Target: DUF1934 family protein from Mollicutes bacterium

Target sequence: MSKIQINSILKTSNEVIKKEFMGIIIDNKIIYDEDKIKVTILLNKDQLKMKRETSDYCISFAFSNNCTSKCVYNVKKPNMVIYLNVETKCLIIDDNRIIIEYDLYQEKELIESVMFELMYEVIR

Starting minibinder sequence: MSEREERADRILRYLFKQYLEYNGSDVKADDESFDAFMADEENKEEFERLLKMFFPDFLGEDYN

Computed backbone of the complex, before any changes:
């Protein structure tokens, strides 16, 4: 388990948001808190799974180049599950850098296009 | 109705359909049922909170 300094960039159609966090890396797993949201990222060779969870909900993503997958929103209030489709446009997993570009759909309707970049460095 | 408002309306109707399915409701996900559901202030507030929380770009206000 190693402590890491995280720099993230999130680009949506309306915003560019840059943030810094402190986190940990354990094997192929990155964990950090974005305020009250616990973010968990699992890195595999050609796939990335991301979970964003609070006391009220959990959102699960799976990204893989040239693939469409399900995004799952588990919501406590109201009690329900929401399914959306994710089309991965670009997934790059480098040493200490992750880039994800994806489109979020409901059926055939584009909801949002997102670029997410995460850079991390081990802290002594 | 603006394109943004139309998109938000479509998402709310989808959330309603998912809500009914998940809770095993025998209510049909039609316009009449949706309107009745959203006429309840508590239901409306909860669903609009979901929209704000998960899909904020659909609720952006126009700026002059």
């Amino acid at each position: 388990m190693s402590k890491i300094q995280i720099n993230s960039i999130l680009k949506t159609s309306n915003e560019v948001i840059k943030k810094e966090f402190m986190g940990i890396i354990i094997d192929n797993k990155i964990i950090y808190d974005e305020d009250k949201i616990k973010v968990t990222i699992l890195l595999n060779k050609d796939q990335l799974k991301m979970k964003r969870e609070t006391s009220d909900y959990c959102i699960s993503f799976a990204f893989s180049n040239n693939c469409t997958s399900k995004c799952v929103y588990n919501v406590k209030k109201p009690n329900m599950v929401i399914y959306l489709n994710v089309e991965t446009k670009c997934l790059i997993i480098d040493d200490n850098r992750i880039i994800i570009e994806y489109d979020l759909y409901q059926e055939k309707e584009l909801i949002e296009s997102v670029m997410f970049e995460l850079m991390y460095e081990v802290i002594r | 109705m603006s394109e943004r408002e139309e998109r938000a309306d479509r998402i709310l109707r989808y959330l309603f359909k998912q809500y009914l399915e998940y809770n095993g409701s025998d209510v049909k996900a039609d316009d009449e049922s949706f309107d009745a559901f959203m006429a309840d202030e508590e239901n409306k507030e909860e669903f609009e909170r979901l929209l704000k929380m998960f899909f904020p770009d659909f609720l952006g206000e126009d700026y002059n």

All structures and binding effects here came from computation, and none was measured.

## Candidate 1

Mutating the starting binder with Y19A+Y22H+L50W+D57E caused a large predicted loss. Binder Y19 and Y22 in helix 1 had covered the target's P78–V81 stretch, while in helix 3 L50 had rested on target P78 and D57 had hydrogen-bonded to target N14. Alanine removes a ring and tryptophan needs extra room, so packing around that stretch may have suffered. No reliable pose emerged, and the starting design remained the incumbent.

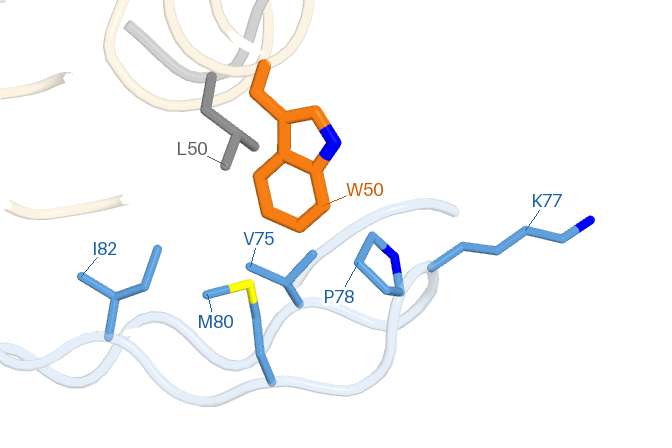
L50W near target V75, P78 and M80, with the old side chain gray, the new one orange and target residues blue. Dashes in these pictures mark polar contacts in a single prediction; the text follows the consensus of the predictions, so the two can differ.

## Candidate 2

R7Q+L15D+Y19A+Y22Q sharply reduced predicted binding, and the complex could not be modelled with confidence. In helix 1, binder R7 had formed a salt bridge with target E109, and L15 had lain against target M80 and I82. The mutations neutralized the arginine, put a charge beside nonpolar side chains and removed both tyrosine rings. Any of these could have contributed.

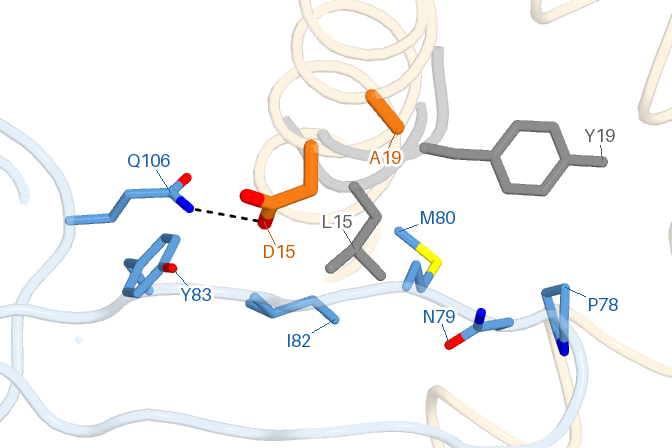
L15D and Y19A near target P78, M80 and I82.

## Candidate 3

A large predicted loss followed Y19Q+Y22P+F54I+F58M. Binder F54 in helix 3 had nestled among target Y57, I59, Y73 and V75, and F58 had touched target I111. All the replaced residues were aromatic, and proline also tends to disrupt a helix. With no dependable pose, lost packing could not be separated from damage to the fold.

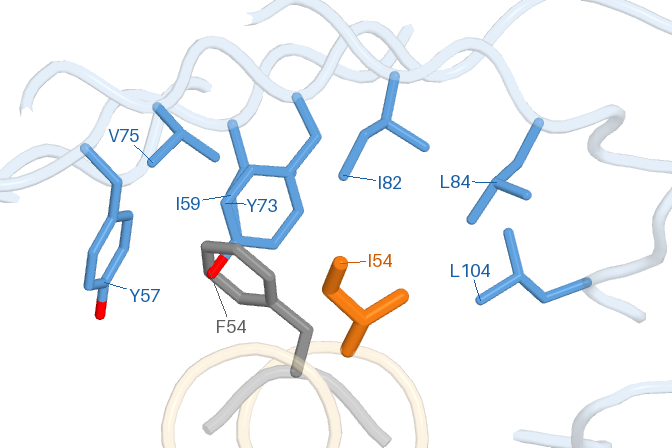
F54I among target Y57, I59, Y73 and V75.

## Candidate 4

With R7F+Q18R+Y19D+F47K, predicted binding was greatly reduced and the pose was uncertain. Phenylalanine could not reproduce binder R7's salt bridge to target E109. Binder Y19 and F47 had both leaned on target P78, a nonpolar ring that offers nothing to a charged side chain. Binder Q18 had only grazed the target, so its contacts gave little basis for judging arginine.

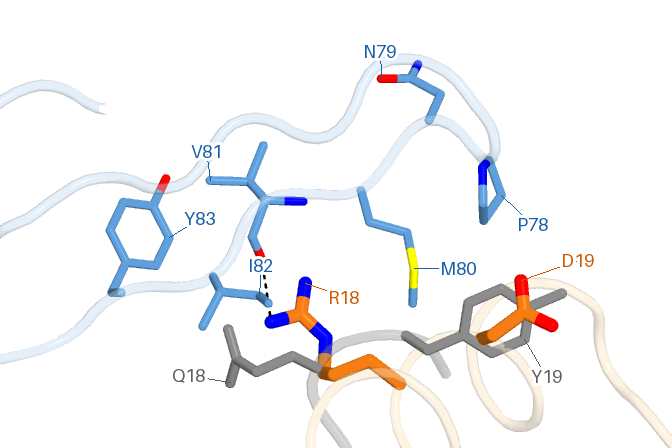
Q18R and Y19D along target P78 to Y83.

## Candidate 5

R7K+I11T+M53Q gave a predicted loss. Binder K7 still hydrogen-bonded to the target's I111 backbone but paired with E112 instead of E109. The smaller T11 gave up isoleucine's packing on target I111 and only brushed Q106, while binder Q53 stayed against target Y57.

The pose shifted, giving binder K17 a salt bridge to target E107 but separating binder L15 from target M80 and binder F54 from target Y57. The lost packing may have outweighed the new contacts, and the starting design was kept.

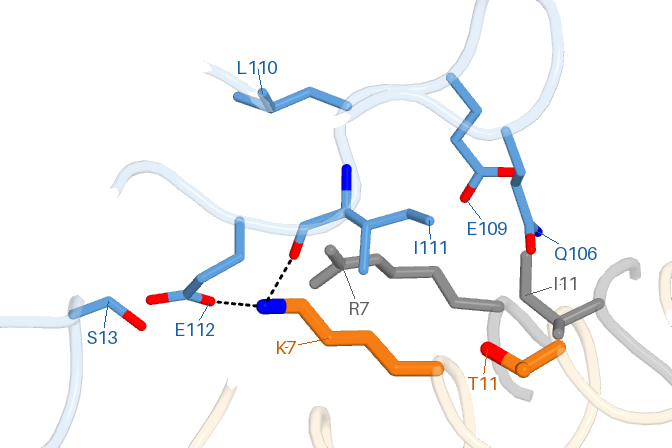
R7K and I11T near target Q106, E109, I111 and E112.

## Candidate 6

R7K+I11T+L15M improved predicted binding. This time the hydroxyl-bearing binder T11 hydrogen-bonded to target Q106, as did the backbone of binder R10, and binder Y14 gained packing on target L84 and E107. K7 and M15 made only glancing contact, and binder N23 lost its bond to the target's N79 backbone.

A better fit around target Q106 was a plausible cause. Candidate 5 shared R7K+I11T, so that pair alone did not guarantee a gain. All three mutations were carried forward in the new incumbent.

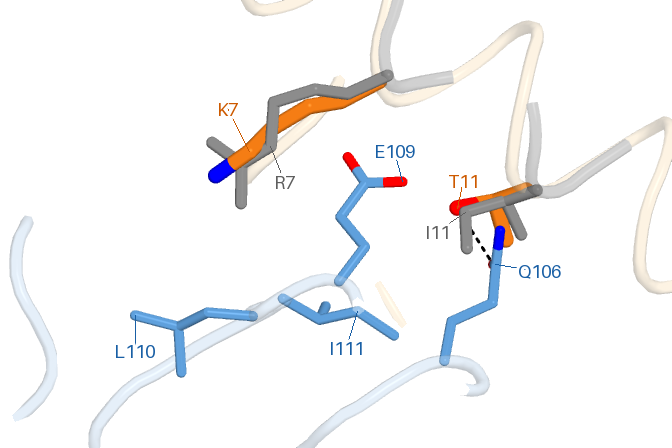
R7K and I11T beside target Q106, E109, L110 and I111.

## Candidate 7

Predicted binding was heavily reduced by Y19F+L50M+F54R+D57R. Binder F19 and M50 preserved their predecessors' packing, and R57 turned an unfavorable approach to target E15 into a salt bridge. Binder R54, however, found no lasting contact where phenylalanine had sat among target Y57, I59, Y73 and V75. The pose moved, and binder Q18 lost its hydrogen bond to the target's Y83 backbone. The new charge pair apparently could not compensate for vacating a hydrophobic patch.

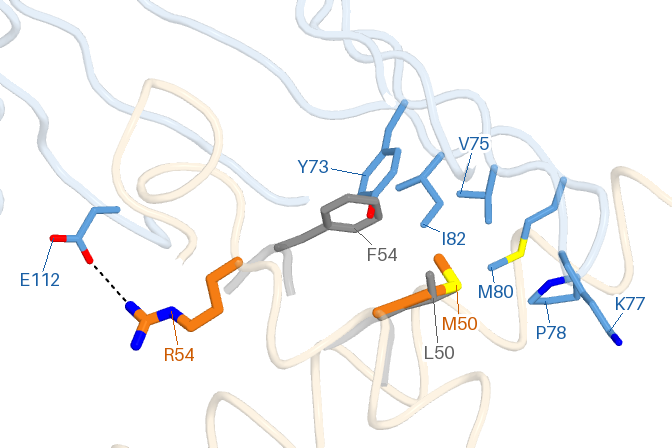
F54R and L50M near target Y73, V75, P78 and M80.

## Candidate 8

K17E+Q18S+Y19K+F55L produced a large predicted loss and no trustworthy pose. In the incumbent, binder K17 paired with target E107, which glutamate would be expected to repel. Serine was probably too short to copy Q18's reach to target I82 and the Y83 backbone. The other mutations removed rings from target P78 and M80 (binder Y19) and from target Y73, L84 and I111 (binder F55).

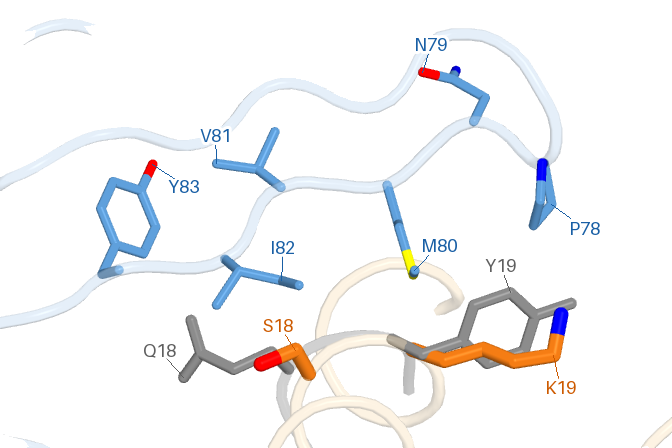
Q18S and Y19K near target P78, M80, I82 and Y83.

## Candidate 9

For R10M+Q18L+F47I, the result was a steep predicted loss, with the binder's placement unresolved. Methionine lacks the charge that linked binder R10 to target E109, and leucine lacks the amide with which Q18 could bond to the target's Y83 backbone. Isoleucine also reshaped the side chain that had covered target P78 and M80. Greasy side chains seemed poor substitutes where the target offered polar partners.

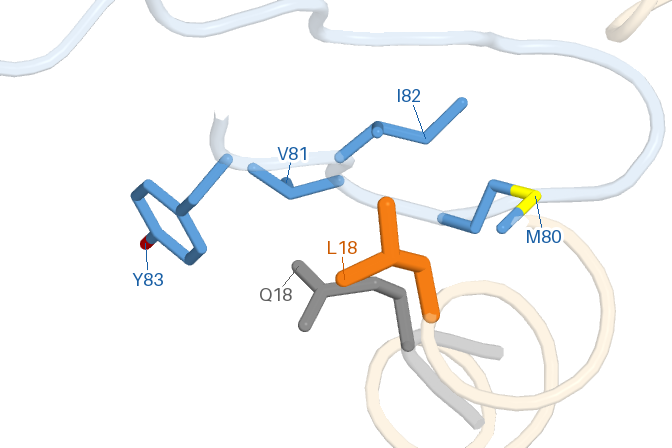
Q18L near target V81, I82 and Y83, with the variant laid onto the earlier design's pose.

## Candidate 10

R10K+K17T+L50V reduced predicted binding. Binder K10 retained both the salt bridge to target E109 and the backbone hydrogen bond to Q106. The short, neutral T17 lost the link to target E107, and V50 stayed on target V75 while trading P78 for M80. Binder N23 regained its bond to the target's N79 backbone. The missing salt bridge or altered packing could explain the decline.

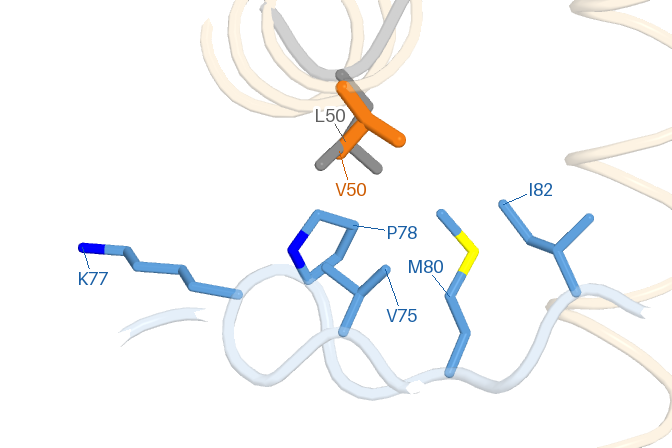
L50V near target V75, P78 and M80.

## Candidate 11

A predicted loss came with K7R+L50E+F58L. Restoring arginine at binder position 7 yielded no stable contact. E50 hydrogen-bonded to target Y73 but left P78 and placed a charge against nonpolar V75, while L58 touched target F61 instead of I111. In the shifted pose, binder F54 gained target L84 but lost Y57 and V75, suggesting that helix 3 was less well seated.

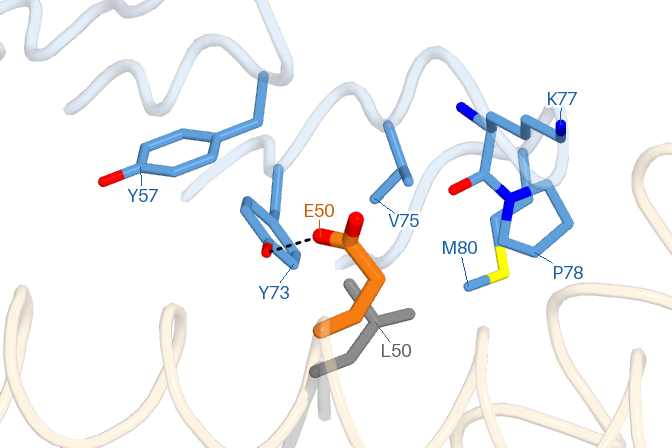
L50E beside target Y73, V75 and P78.

## Candidate 12

Y14K+N23L+F54M+F58V left predicted binding severely reduced, without a credible pose. Binder Y14 had spanned target I82, L84, Q106 and E107 while hydrogen-bonding to the Y83 backbone. Lysine was unlikely to replace that combination of a broad ring and a polar tip. Helix 3 simultaneously lost the F54 and F58 rings, whereas binder N23 had scarcely reached target N79.

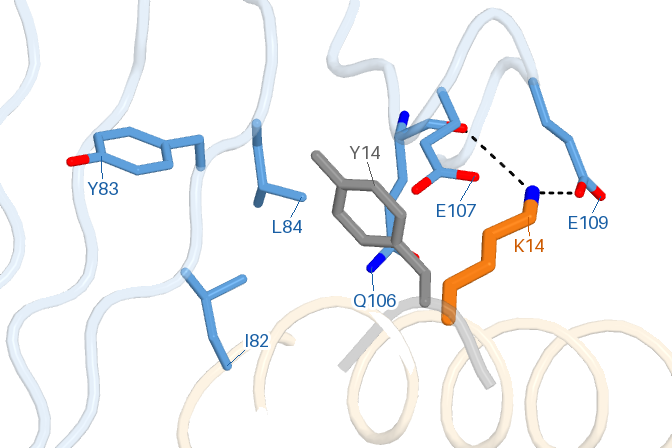
Y14K among target I82, Y83, L84, Q106 and E107.

## Candidate 13

The combination Q18L+M53F+F54W led to a large predicted loss. Leucine again removed binder Q18's means of bonding to the target's Y83 backbone. The other mutations enlarged neighboring side chains that both contacted target Y57. Crowding was possible, but no pose was reliable enough to show it.

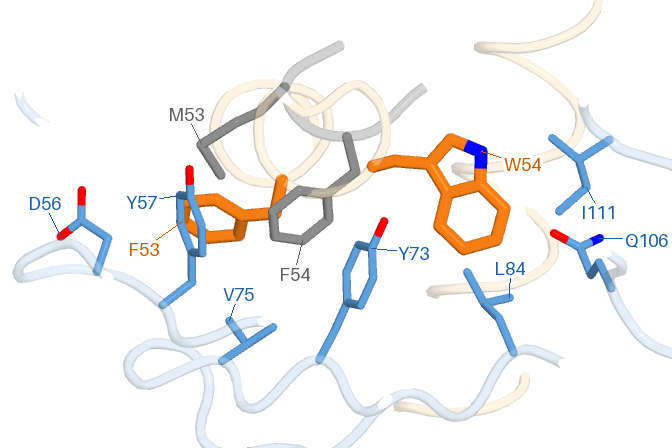
F54W and M53F near target Y57, Y73 and V75.

## Candidate 14

Predicted binding was markedly reduced with K17E+E46N+F47Y+F54L, and the docking was uncertain. K17E reversed the charge facing target E107. Binder E46, which had lain along target K77 and P78, became shorter and neutral, and F47 gained a hydroxyl near target P78 and M80. Leucine kept position 54 hydrophobic but probably covered less of the target than the ring had.

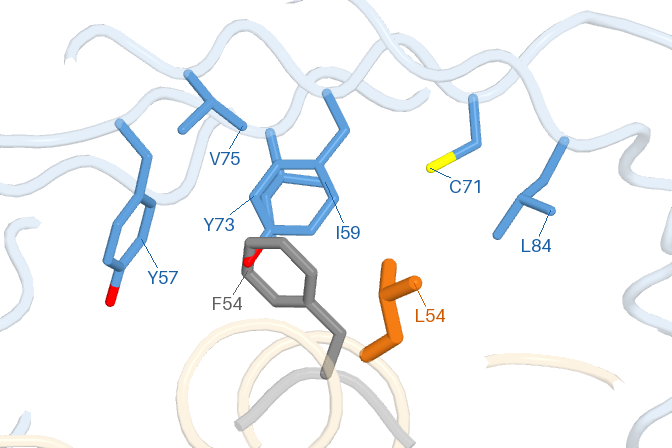
F54L among target Y57, I59, Y73 and V75.

## Candidate 15

R10E+F54L+F55L+D57E resulted in a large predicted loss. Binder E10 kept its backbone bond to target Q106 but now faced E109 with a like charge. L54 held only to target Y73, L55 just skimmed target L104 and I111, and binder E57 landed on target L10, near acidic E34. The pose shifted, and binder T11 lost its bond to target Q106. Repulsion and thinner packing probably both mattered.

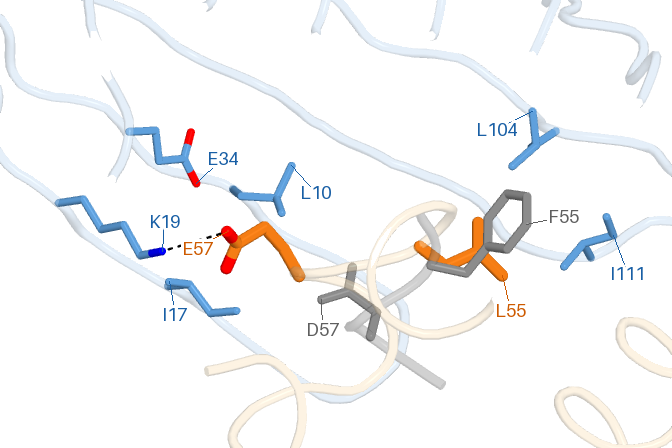
D57E and F55L near target L10, E34, L104 and I111, with the old binder laid onto the new pose.

## Candidate 16

E5Q+M15F+M53Q+D57E delivered a large predicted gain. Binder D57 had sat near acidic target E15 and E112. In the shifted pose, the longer E57 formed a salt bridge with target R52, hydrogen-bonded to target Y57 and packed against Y57 and I59. Binder Q53 stayed on target Y57 and added a hydrogen bond to Y73.

In helix 1, F15 packed on target I82, which methionine had hardly reached, and Q5 remained away from the target. Binder K7 gained a bond to the target's I111 backbone and a salt bridge to E112, although binder Y19 left target P78.

The new polar network plausibly helped, but D57E and M53Q had each appeared in losing candidates, so their value may depend on the pose. No mutation was isolated, and all four passed into the new incumbent.

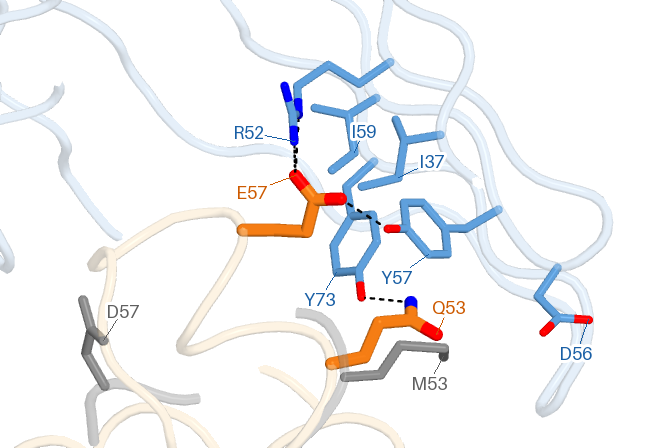
D57E and M53Q near target R52, Y57, I59 and Y73, with the old binder laid onto the new pose.

## Candidate 17

Q18D+Y22F+F47Y brought a large predicted loss and no convincing pose. Aspartate is shorter than binder Q18 and cannot donate a side-chain hydrogen bond, so it probably fitted poorly against target I82 and the Y83 backbone. Y22F removed a hydroxyl beside target N79–V81, and F47Y added one beside target P78. Their separate effects were unknown.

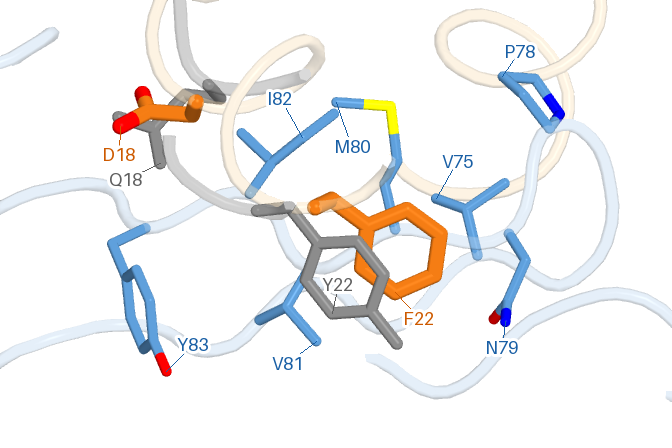
Q18D and Y22F along target N79 to Y83, with the variant laid onto the earlier design's pose.

## Candidate 18

After K17Y+R49Y+L59N, predicted binding was strongly reduced. Binder Y49 packed against and hydrogen-bonded to target D56, where arginine had only brushed target K77. However, Y17 lost the salt bridge to target E107, and N59 lost leucine's packing on target E112 and its backbone bond to T12. The pose shifted, and these losses on both helices probably outweighed the new contacts.

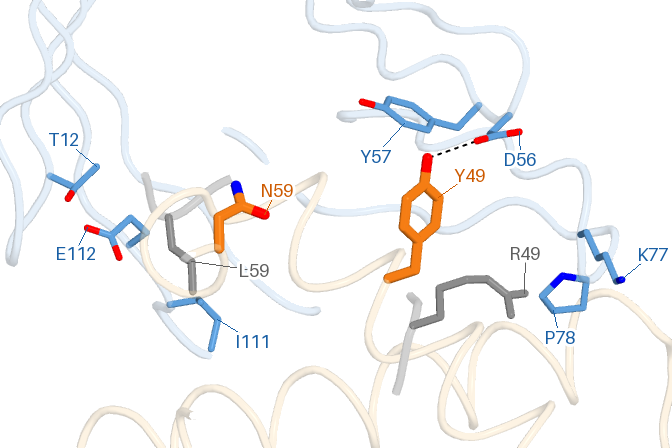
R49Y and L59N near target T12, D56, K77 and E112.

## The resulting design

Candidate 16 was the best overall. It differed from the start by E5Q+R7K+I11T+L15F+M53Q+D57E, with a confidently modelled interface and greatly improved predicted binding.

Final sequence: MSERQEKADRTLRYFFKQYLEYNGSDVKADDESFDAFMADEENKEEFERLLKQFFPEFLGEDYN

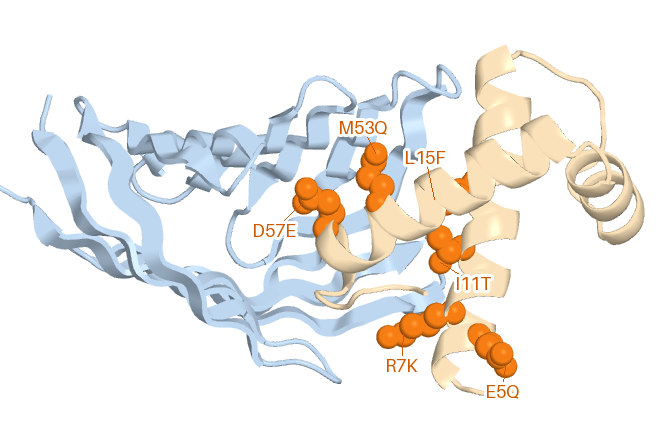
The whole final complex, with the target pale blue, the binder pale orange and side chains that differ from the start as orange spheres.

## What the target wants

The predictions favored aromatic packing supported by well-placed polar groups, although every mutation was tested in combination. On helix 1, binder Y14 and F15 covered the target's I82 region, and Y19 and Y22 lay over M80. Binder Q18 and T11 supplied hydrogen bonds to the target's Y83 backbone and Q106. Positive side chains at binder positions 7, 10 and 17 matched target E112, E109 and E107.

On helix 3, the predictions favored phenylalanine at binder positions 54 and 58, against the hydrophobic strand surface around target Y73 and L84. Nonpolar F47, L50 and L59 met target P78, V75 and E112, respectively. Binder Q53 and E57 provided the reach and polar tips for target Y73, Y57 and R52.

The predictions argued against acidic residues facing target E107 or E109, charges on the nonpolar patches, and smaller replacements for the interface rings. Every candidate that altered binder Q18, Y19, Y22, F47 or F54 had a large predicted loss, making these the first residues to preserve.